User: The target is the YolD-like protein from Virgibacillus.

Target sequence: MVQDRGNIKWSSMMLPEHAELLKTMWAEDKKEARPLLDEQEKERLNEVIGLYYKNQKIITVSVYHNDTISNYSGVIKKIDEINQKILLHNGEKYSICLMDIVDAR

Starting minibinder: SPIIMNFRQLARKSEKYIPKVSPRNAREFRRILEMHRRLSRRAKSKRAKFIVERMAFMLLLRVVKQAQRENQ

Folding the sequences together gives this model.
């Protein structure tokens, strides 16, 4: 059973498959020092991404994955808002999950 | 409309379509909303709140992707 970190008893509030995902996410969070973006930072990222997409300008995004931040530069050719991905093109095509973007300029 | 969405924004954008794709999607959508509501009320620390939001978002995104595959 996943123990509550803040007085929540996870096991009594969810299906077993959701409890297992939660256990995995707790363990991954300890291994991965993922930057936590507040809502103001997310709003800033939304503005930058939207502007650069509208203007078809080259953007650089910082992507957090497996304890590593990698930078990708290119023009945003597609934004899939429902699947939360962008298609970035710079000679090659990169499909980048929006939830993994921690900076954009 | 935001490009990077939080859980509530994704749920709001999805609610007109995803539950109507199939009874299974409707059940899963409701379960995720209820789980998010219950856990969010009880999460007190910043870390707990973040994990609840992230888990609920990932589960919802799975339902969104499944609904799109069923609709193709």
């Amino acid at each position: 059973m996943v123990q509550d970190r803040g007085n929540i008893k996870w096991s009594s509030m969810m299906l077993p498959e959701h409890a297992e995902l939660l256990k995995t996410m707790w363990a991954e969070d300890k291994k991965e020092a993922r930057p936590l973006l507040d809502e103001q930072e997310k709003e800033r990222l939304n503005e930058v991404i939207g502007l650069y997409y509208k203007n078809q300008k080259i953007i650089t995004v910082s992507v957090y994955h497996n304890d590593t931040i990698s930078n990708y530069s290119g023009v945003i050719k597609k934004i899939d808002e429902i699947n939360q991905k962008i298609l970035l093109h710079n000679g090659e095509k990169y499909s980048i999950c929006l939830m993994d973007i921690v900076d954009a300029r | 409309s935001p490009i990077i969405m939080n859980f509530r924004q994704l749920a709001r954008k999805s609610e007109k379509y995803i539950p109507k794709v199939s009874p299974r999607n409707a059940r899963e959508f409701r379960r995720i909303l209820e789980m998010h509501r219950r856990l969010s009320r009880r999460a007190k620390s910043k870390r707990a709140k973040f994990i609840v939001e992230r888990m609920a978002f990932m589960l919802l995104l799975r339902v969104v992707k499944q609904a799109q595959r069923e609709n193709q």

Expert: All structures and binding effects discussed here are inferred by computation, not observed in experiments.

User: What happens with R38->K/R54->I in the binder?

Expert: Binder R38 only grazes target M13, while R54 rests on target M25, near the like-charged R34. The candidate underperforms in silico, so the starting sequence remains the working design. No reliable bound arrangement emerges, and the effects of the two edits cannot be separated.

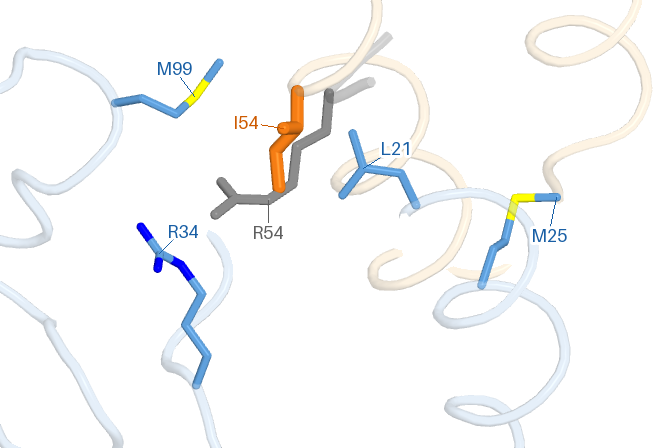
R54->I is shown with target L21, M25, R34 and M99, with the old side chain gray, the new one orange and target residues blue. Each close-up shows one of several predicted models, with close polar atoms joined by dashes; the text follows the consensus of the predictions, so the two can differ.

User: What about L39->Y/I51->T?

Expert: L39, in the binder's second helix, touches target W10, M13 and M14; I51, in the third, lies against target W26 and D29. The pair is predicted to improve binding and enters the working design. T51 keeps those neighbors and hydrogen-bonds to D29, which also gains a salt bridge with binder R54. Y39 has no consistent partner here. A hydroxyl plausibly suits the acidic D29 better than a hydrocarbon does, though neither edit can take sole credit.

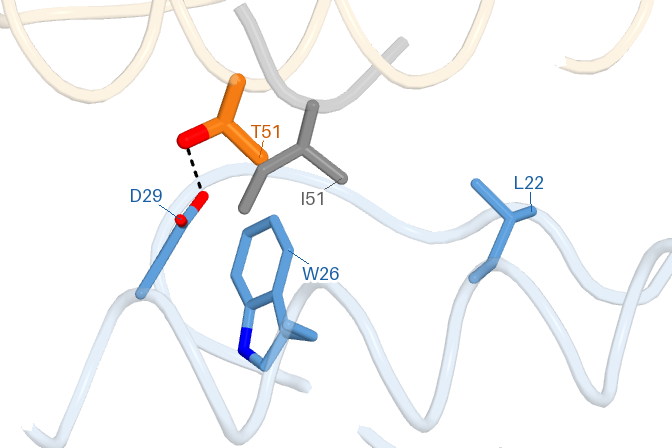
I51->T appears beside target L22, W26 and D29.

User: How does I4->L fare?

Expert: In the binder's N-terminal loop, I4 nestles against target L45, N46, I49 and L98, with a backbone hydrogen bond to N46. Computed binding is essentially unchanged, and I4 stays. Leucine keeps all these contacts except I49, suggesting that a similarly sized hydrophobic side chain can do the same job.

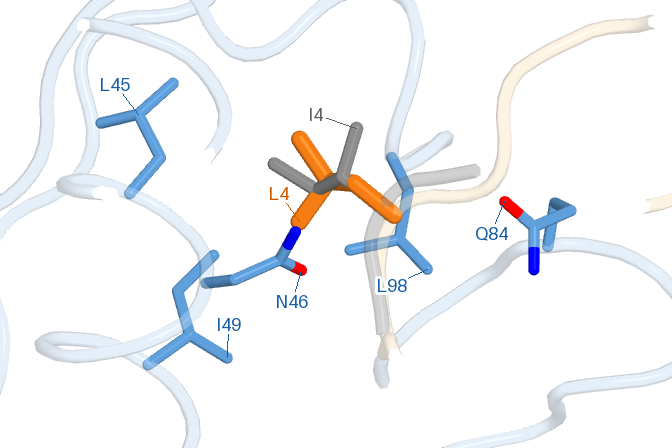
I4->L is drawn among target L45, N46, I49 and L98.

User: And R54->E?

Expert: Binder R54 now touches target M25, R34 and M99 and forms salt bridges with E28 and D29. Computed binding goes down sharply, and the edit is dropped. The candidate has no dependable pose, but a likely cause is that glutamate turns attraction to those acidic residues into repulsion.

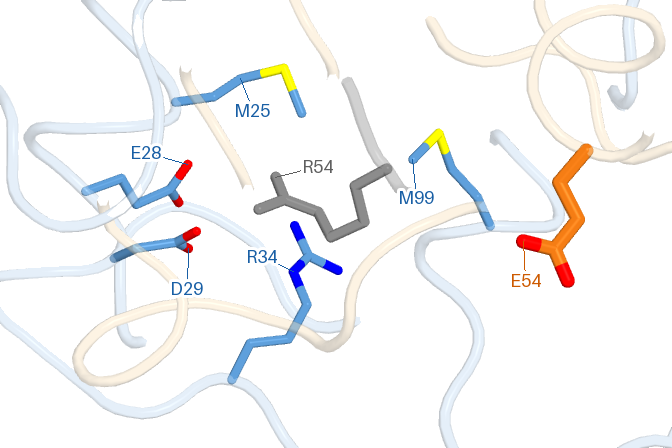
R54->E is overlaid on the earlier pose, with target M25, E28, D29, R34 and M99.

User: What does N6->L/L59->I do?

Expert: Binder N6, in the loop, brushes target E39, and L59, in the third helix, leans on target H18. This candidate is predicted to bind far more weakly and is set aside. It yields no trustworthy pose. Beta-branched isoleucine may fit the helix less well, but either edit could be responsible.

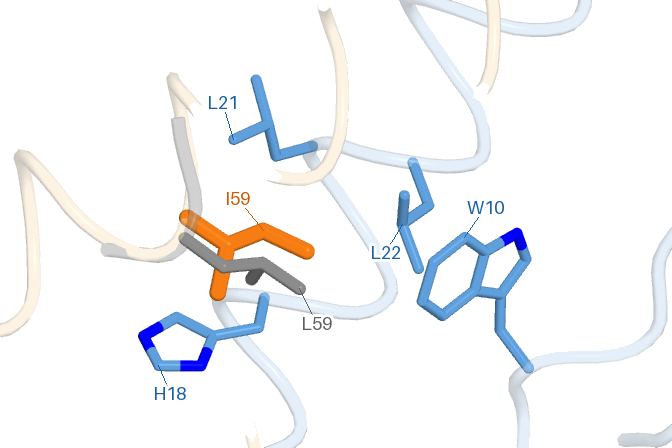
L59->I is placed on the earlier pose near target W10, H18, L21 and L22.

User: What about R54->L?

Expert: This replaces the same arginine, which lies against target M25, R34 and M99 and pairs with E28 and D29. The edit is predicted to impair binding, so R54 stays. Leucine retains only M25, and binder T51 loses target W26 and D29. Giving up the positive charge appears costly, and reversing it with glutamate more so.

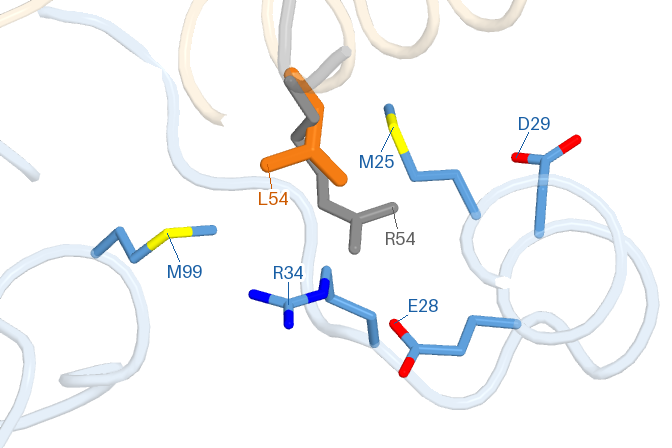
Target M25, E28, D29, R34 and M99 surround R54->L.

User: Does M35->L change anything?

Expert: M35, in the binder's second helix, makes only glancing contact with target M14. The candidate performs about equally in silico and is not adopted. Leucine merely skims target L22, so neither side chain seems to contribute much in this pose.

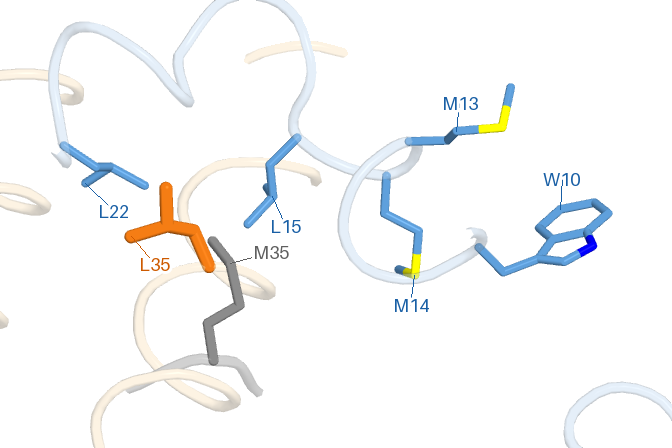
M35->L is shown with target W10, M13, M14, L15 and L22.

User: What happens with K13->L?

Expert: K13, in the binder's first helix, forms a salt bridge with target E81 and touches I82. Computed binding goes up substantially, and L13 joins the working design. Leucine lies against E81 and the binder repositions: its S1 hydrogen-bonds to E81 and its I4 reaches target K42 and I101, while its I3 gives up backbone hydrogen bonds to target N46 and Q84. The gain may come from this new seating more than from leucine's own contact.

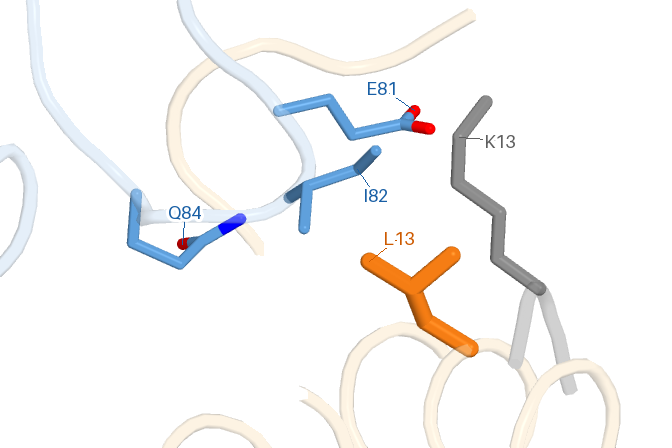
K13->L appears next to target E81, I82 and Q84.

User: How about I3->Y/F50->E?

Expert: Binder I3 sits on the hydrophobic target residues I49, I79 and L98; F50, in the third helix, covers target R34, L36 and M99. The candidate underperforms badly in silico, and neither edit is kept. In a shifted pose, Y3 adds target G50 and E81 and restores the backbone hydrogen bonds, whereas E50 holds only L36. Losing the ring at position 50 is a plausible cause, though it is not tested alone.

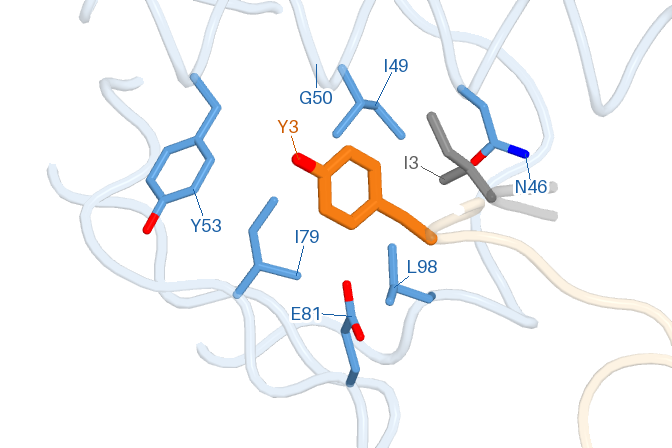
I3->Y is shown with target I49, G50, I79, E81 and L98, the old binder overlaid on the new pose.

User: And I4->A?

Expert: Binder I4 now fits among target K42, L45, I49 and I101, its backbone bonded to N46. Much weaker binding is predicted, so isoleucine remains. No convincing complex forms in the model. Since leucine is tolerated earlier, alanine is probably too small to fill this site.

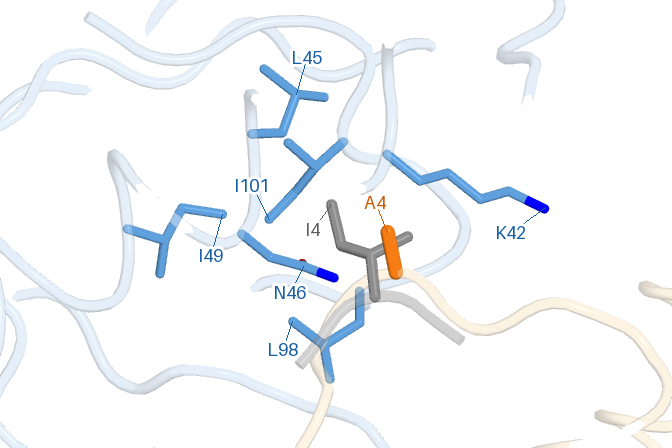
I4->A is set on the earlier pose among target K42, L45, N46, I49 and I101.

User: What does I3->M/L10->F give?

Expert: Binder I3 contacts target I49, I79 and L98, while L10, in the first helix, hardly reaches target Q84. Predicted binding holds level, and the working design stays as it is. M3 keeps the hydrophobic contacts and F10 meets target I82 and Q84, but the pose moves and binder F50 loses target M99. Gains and losses may cancel.

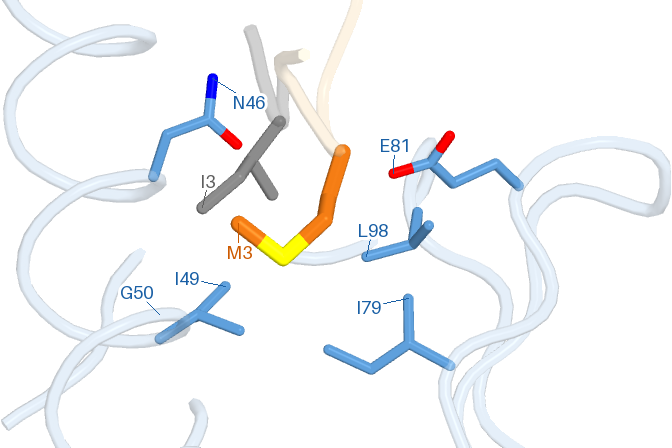
I3->M appears with target N46, I49, I79 and L98, the old binder superimposed on the new pose.

User: What about K46->M?

Expert: K46, in the binder's third helix, touches target L36 and D38 and hydrogen-bonds to the L36 backbone. Computed binding goes down, and lysine is retained. Methionine still touches L36, but the pose shifts and binder I4 loses target K42 and I101. Lysine's amine probably supplies an anchoring hydrogen bond that methionine cannot.

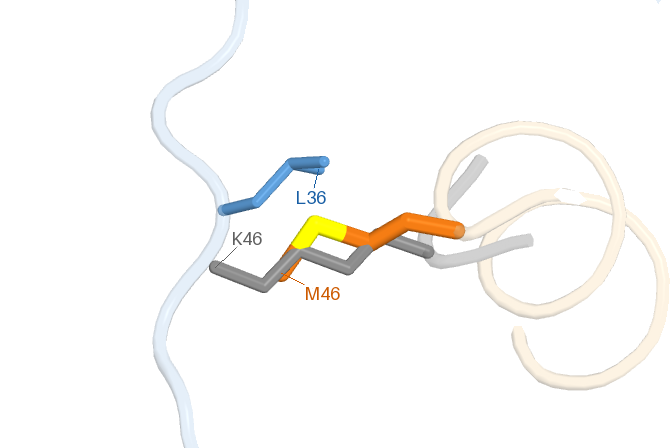
K46->M is drawn beside target L36, with the old binder laid onto the new pose.

User: How does P23->S/M58->R fare?

Expert: Neither binder residue, P23 in the second helix or M58 in the third, touches the target consistently. The pair is predicted to bind more weakly and is discarded. S23 still has no lasting contact, while R58 reaches target M25 in an altered pose. These contacts do not explain the decline.

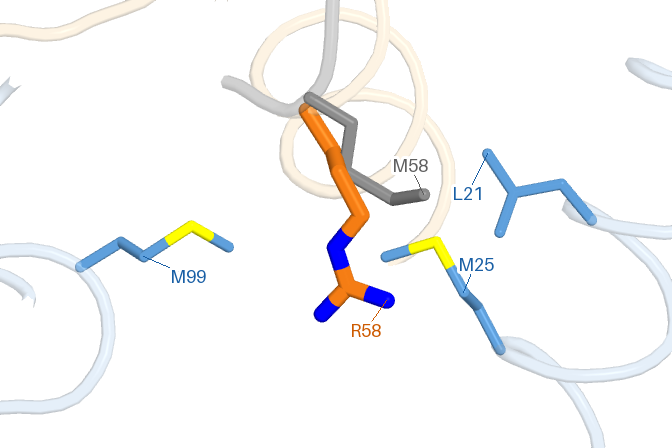
M58->R is shown near target L21, M25 and M99, with the old binder on the new pose.

User: And I3->F?

Expert: The binder's isoleucine again starts on target I49, I79 and L98. Computed binding barely moves, so I3 stays. Phenylalanine keeps those partners and adds target N46 and G50 as the pose adjusts. The patch seems to accept larger hydrophobic groups without rewarding them.

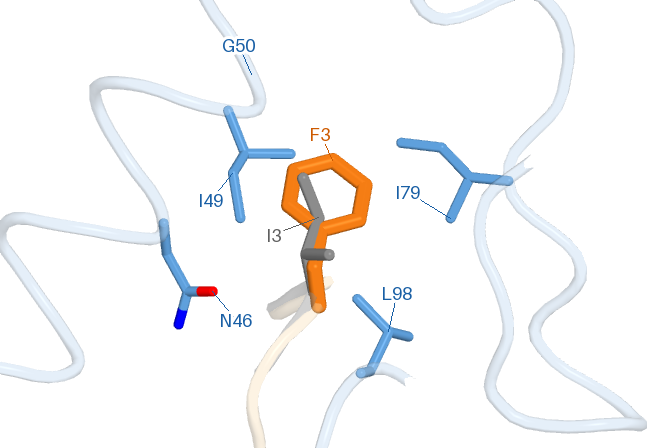
I3->F appears among target N46, I49, G50, I79 and L98, the old binder overlaid on the new pose.

User: What happens with F50->Y?

Expert: Binder F50 lies across target R34, L36 and M99. The candidate outperforms the working design in silico and replaces it. Tyrosine preserves those contacts, adds target M25 and hydrogen-bonds to R34. It likely suits this partly polar site by offering a hydroxyl while keeping the ring.

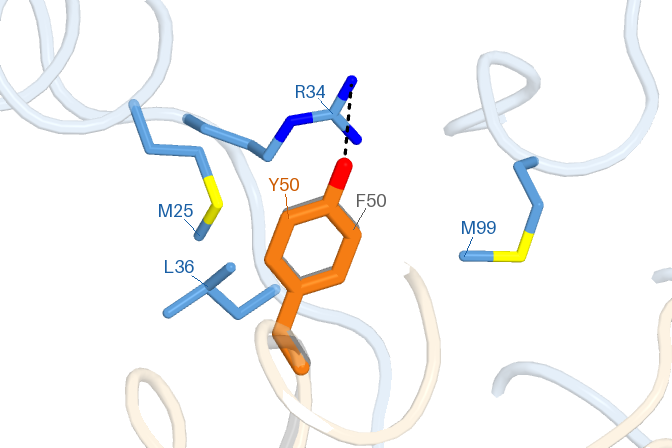
F50->Y is shown with target M25, R34, L36 and M99, the old binder placed on the new pose.

User: What does R62->E do?

Expert: R62, in the binder's third helix, rests against target L15 and forms a salt bridge with E17. The edit is predicted to impair binding severely and is not kept. Glutamate finds no stable partner, the pose shifts, and binder K46 loses its hydrogen bond to target L36. Repulsion from E17 is a likely trigger.

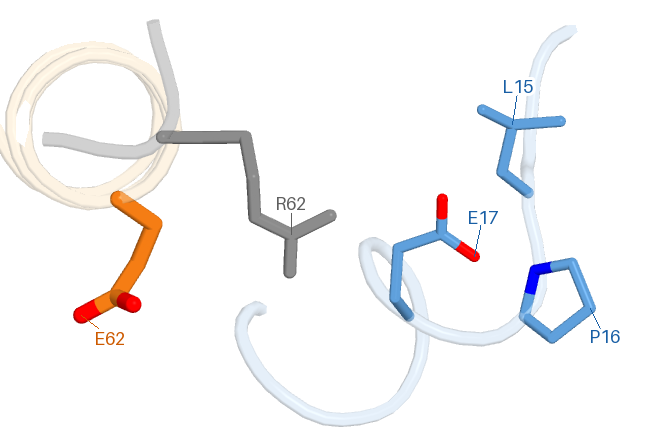
R62->E is drawn by target L15, P16 and E17.

User: How about L61->H?

Expert: Binder L61, on the same helix, contacts target N83 and Q84. Computed binding goes down steeply, so leucine stays. Histidine hydrogen-bonds to the N83 backbone but loses Q84, and the binder moves. The new bond apparently cannot compensate for leucine's nonpolar fit.

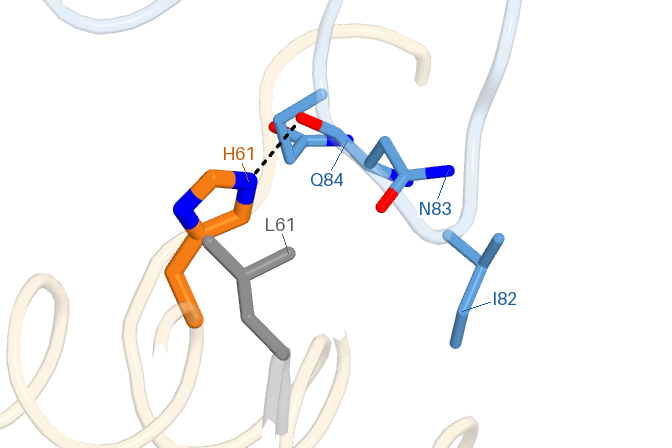
L61->H appears alongside target I82, N83 and Q84.

User: And A43->G/Q68->E?

Expert: Binder A43, in the loop before the third helix, has no persistent target contact, and Q68, late in that helix, grazes target I82. This candidate underperforms in silico and is left behind. The pose changes, though G43 remains unengaged and E68 only brushes target I82 and N83. The local contacts offer no clear explanation.

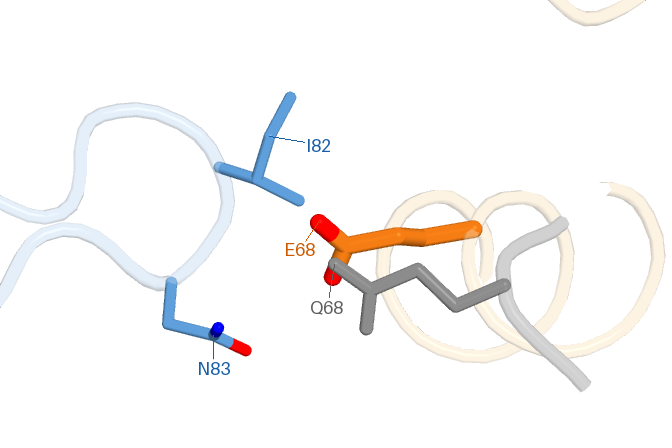
Q68->E is shown near target I82 and N83, the old binder superimposed on the new pose.

User: What about Y39->Q?

Expert: In the working design, binder Y39 now lies against target I8, K9 and M13 and hydrogen-bonds to the K9 backbone. The candidate is predicted to bind much more weakly, and tyrosine is kept. Glutamine makes no lasting contact and the pose shifts. The ring probably both covers this target loop and positions the hydrogen bond.

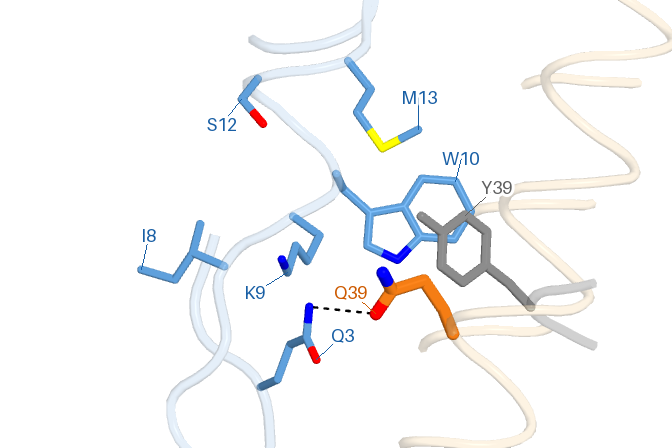
Y39->Q is drawn with target I8, K9, W10 and M13.

User: Which design comes out best overall?

Expert: The one carrying K13->L/L39->Y/F50->Y/I51->T, which is predicted to bind far more tightly than the start and has a confidently modelled interface.

Final sequence: SPIIMNFRQLARLSEKYIPKVSPRNAREFRRILEMHRRYSRRAKSKRAKYTVERMAFMLLLRVVKQAQRENQ

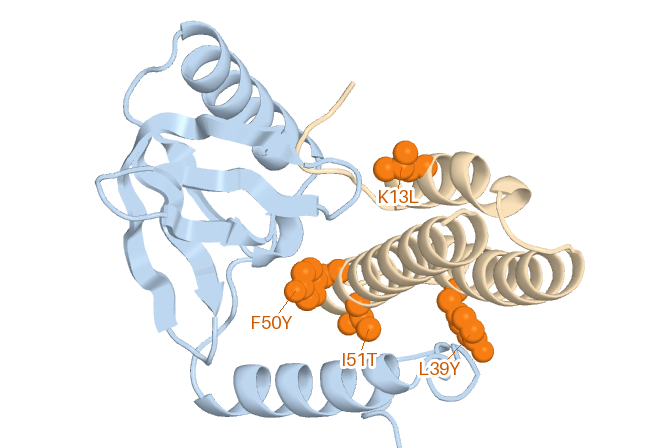
The whole final complex shows the target in pale blue and the binder in pale orange, with side chains that differ from the start as orange spheres.

User: What does this target want from a binder?

Expert: The predictions favor hydrophobic side chains at binder positions 3 and 4, against the target patch around L45, I49, I79 and L98. Isoleucine suffices at both, with phenylalanine tolerated at 3 and leucine at 4. They favor tyrosine at 39 and 50, combining packing with hydrogen bonds to target K9 and R34, and leucine at 13 and 61, along target E81 to Q84. Threonine at 51 is supported only jointly with Y39.

They also favor keeping the binder's K46 for the target L36 backbone, R62 for target E17, and R54 for nearby acidic target residues, E28 and D29 earlier and D100 in the final pose.

They disfavor acidic residues at binder 54 or 62, leucine at 54, alanine at 4, glutamine at 39, methionine at 46 and histidine at 61. A new hydrogen bond alone is a poor guide: those from the backbone of binder I3 return in several candidates predicted to bind more weakly, so the fit of the whole interface appears to matter more.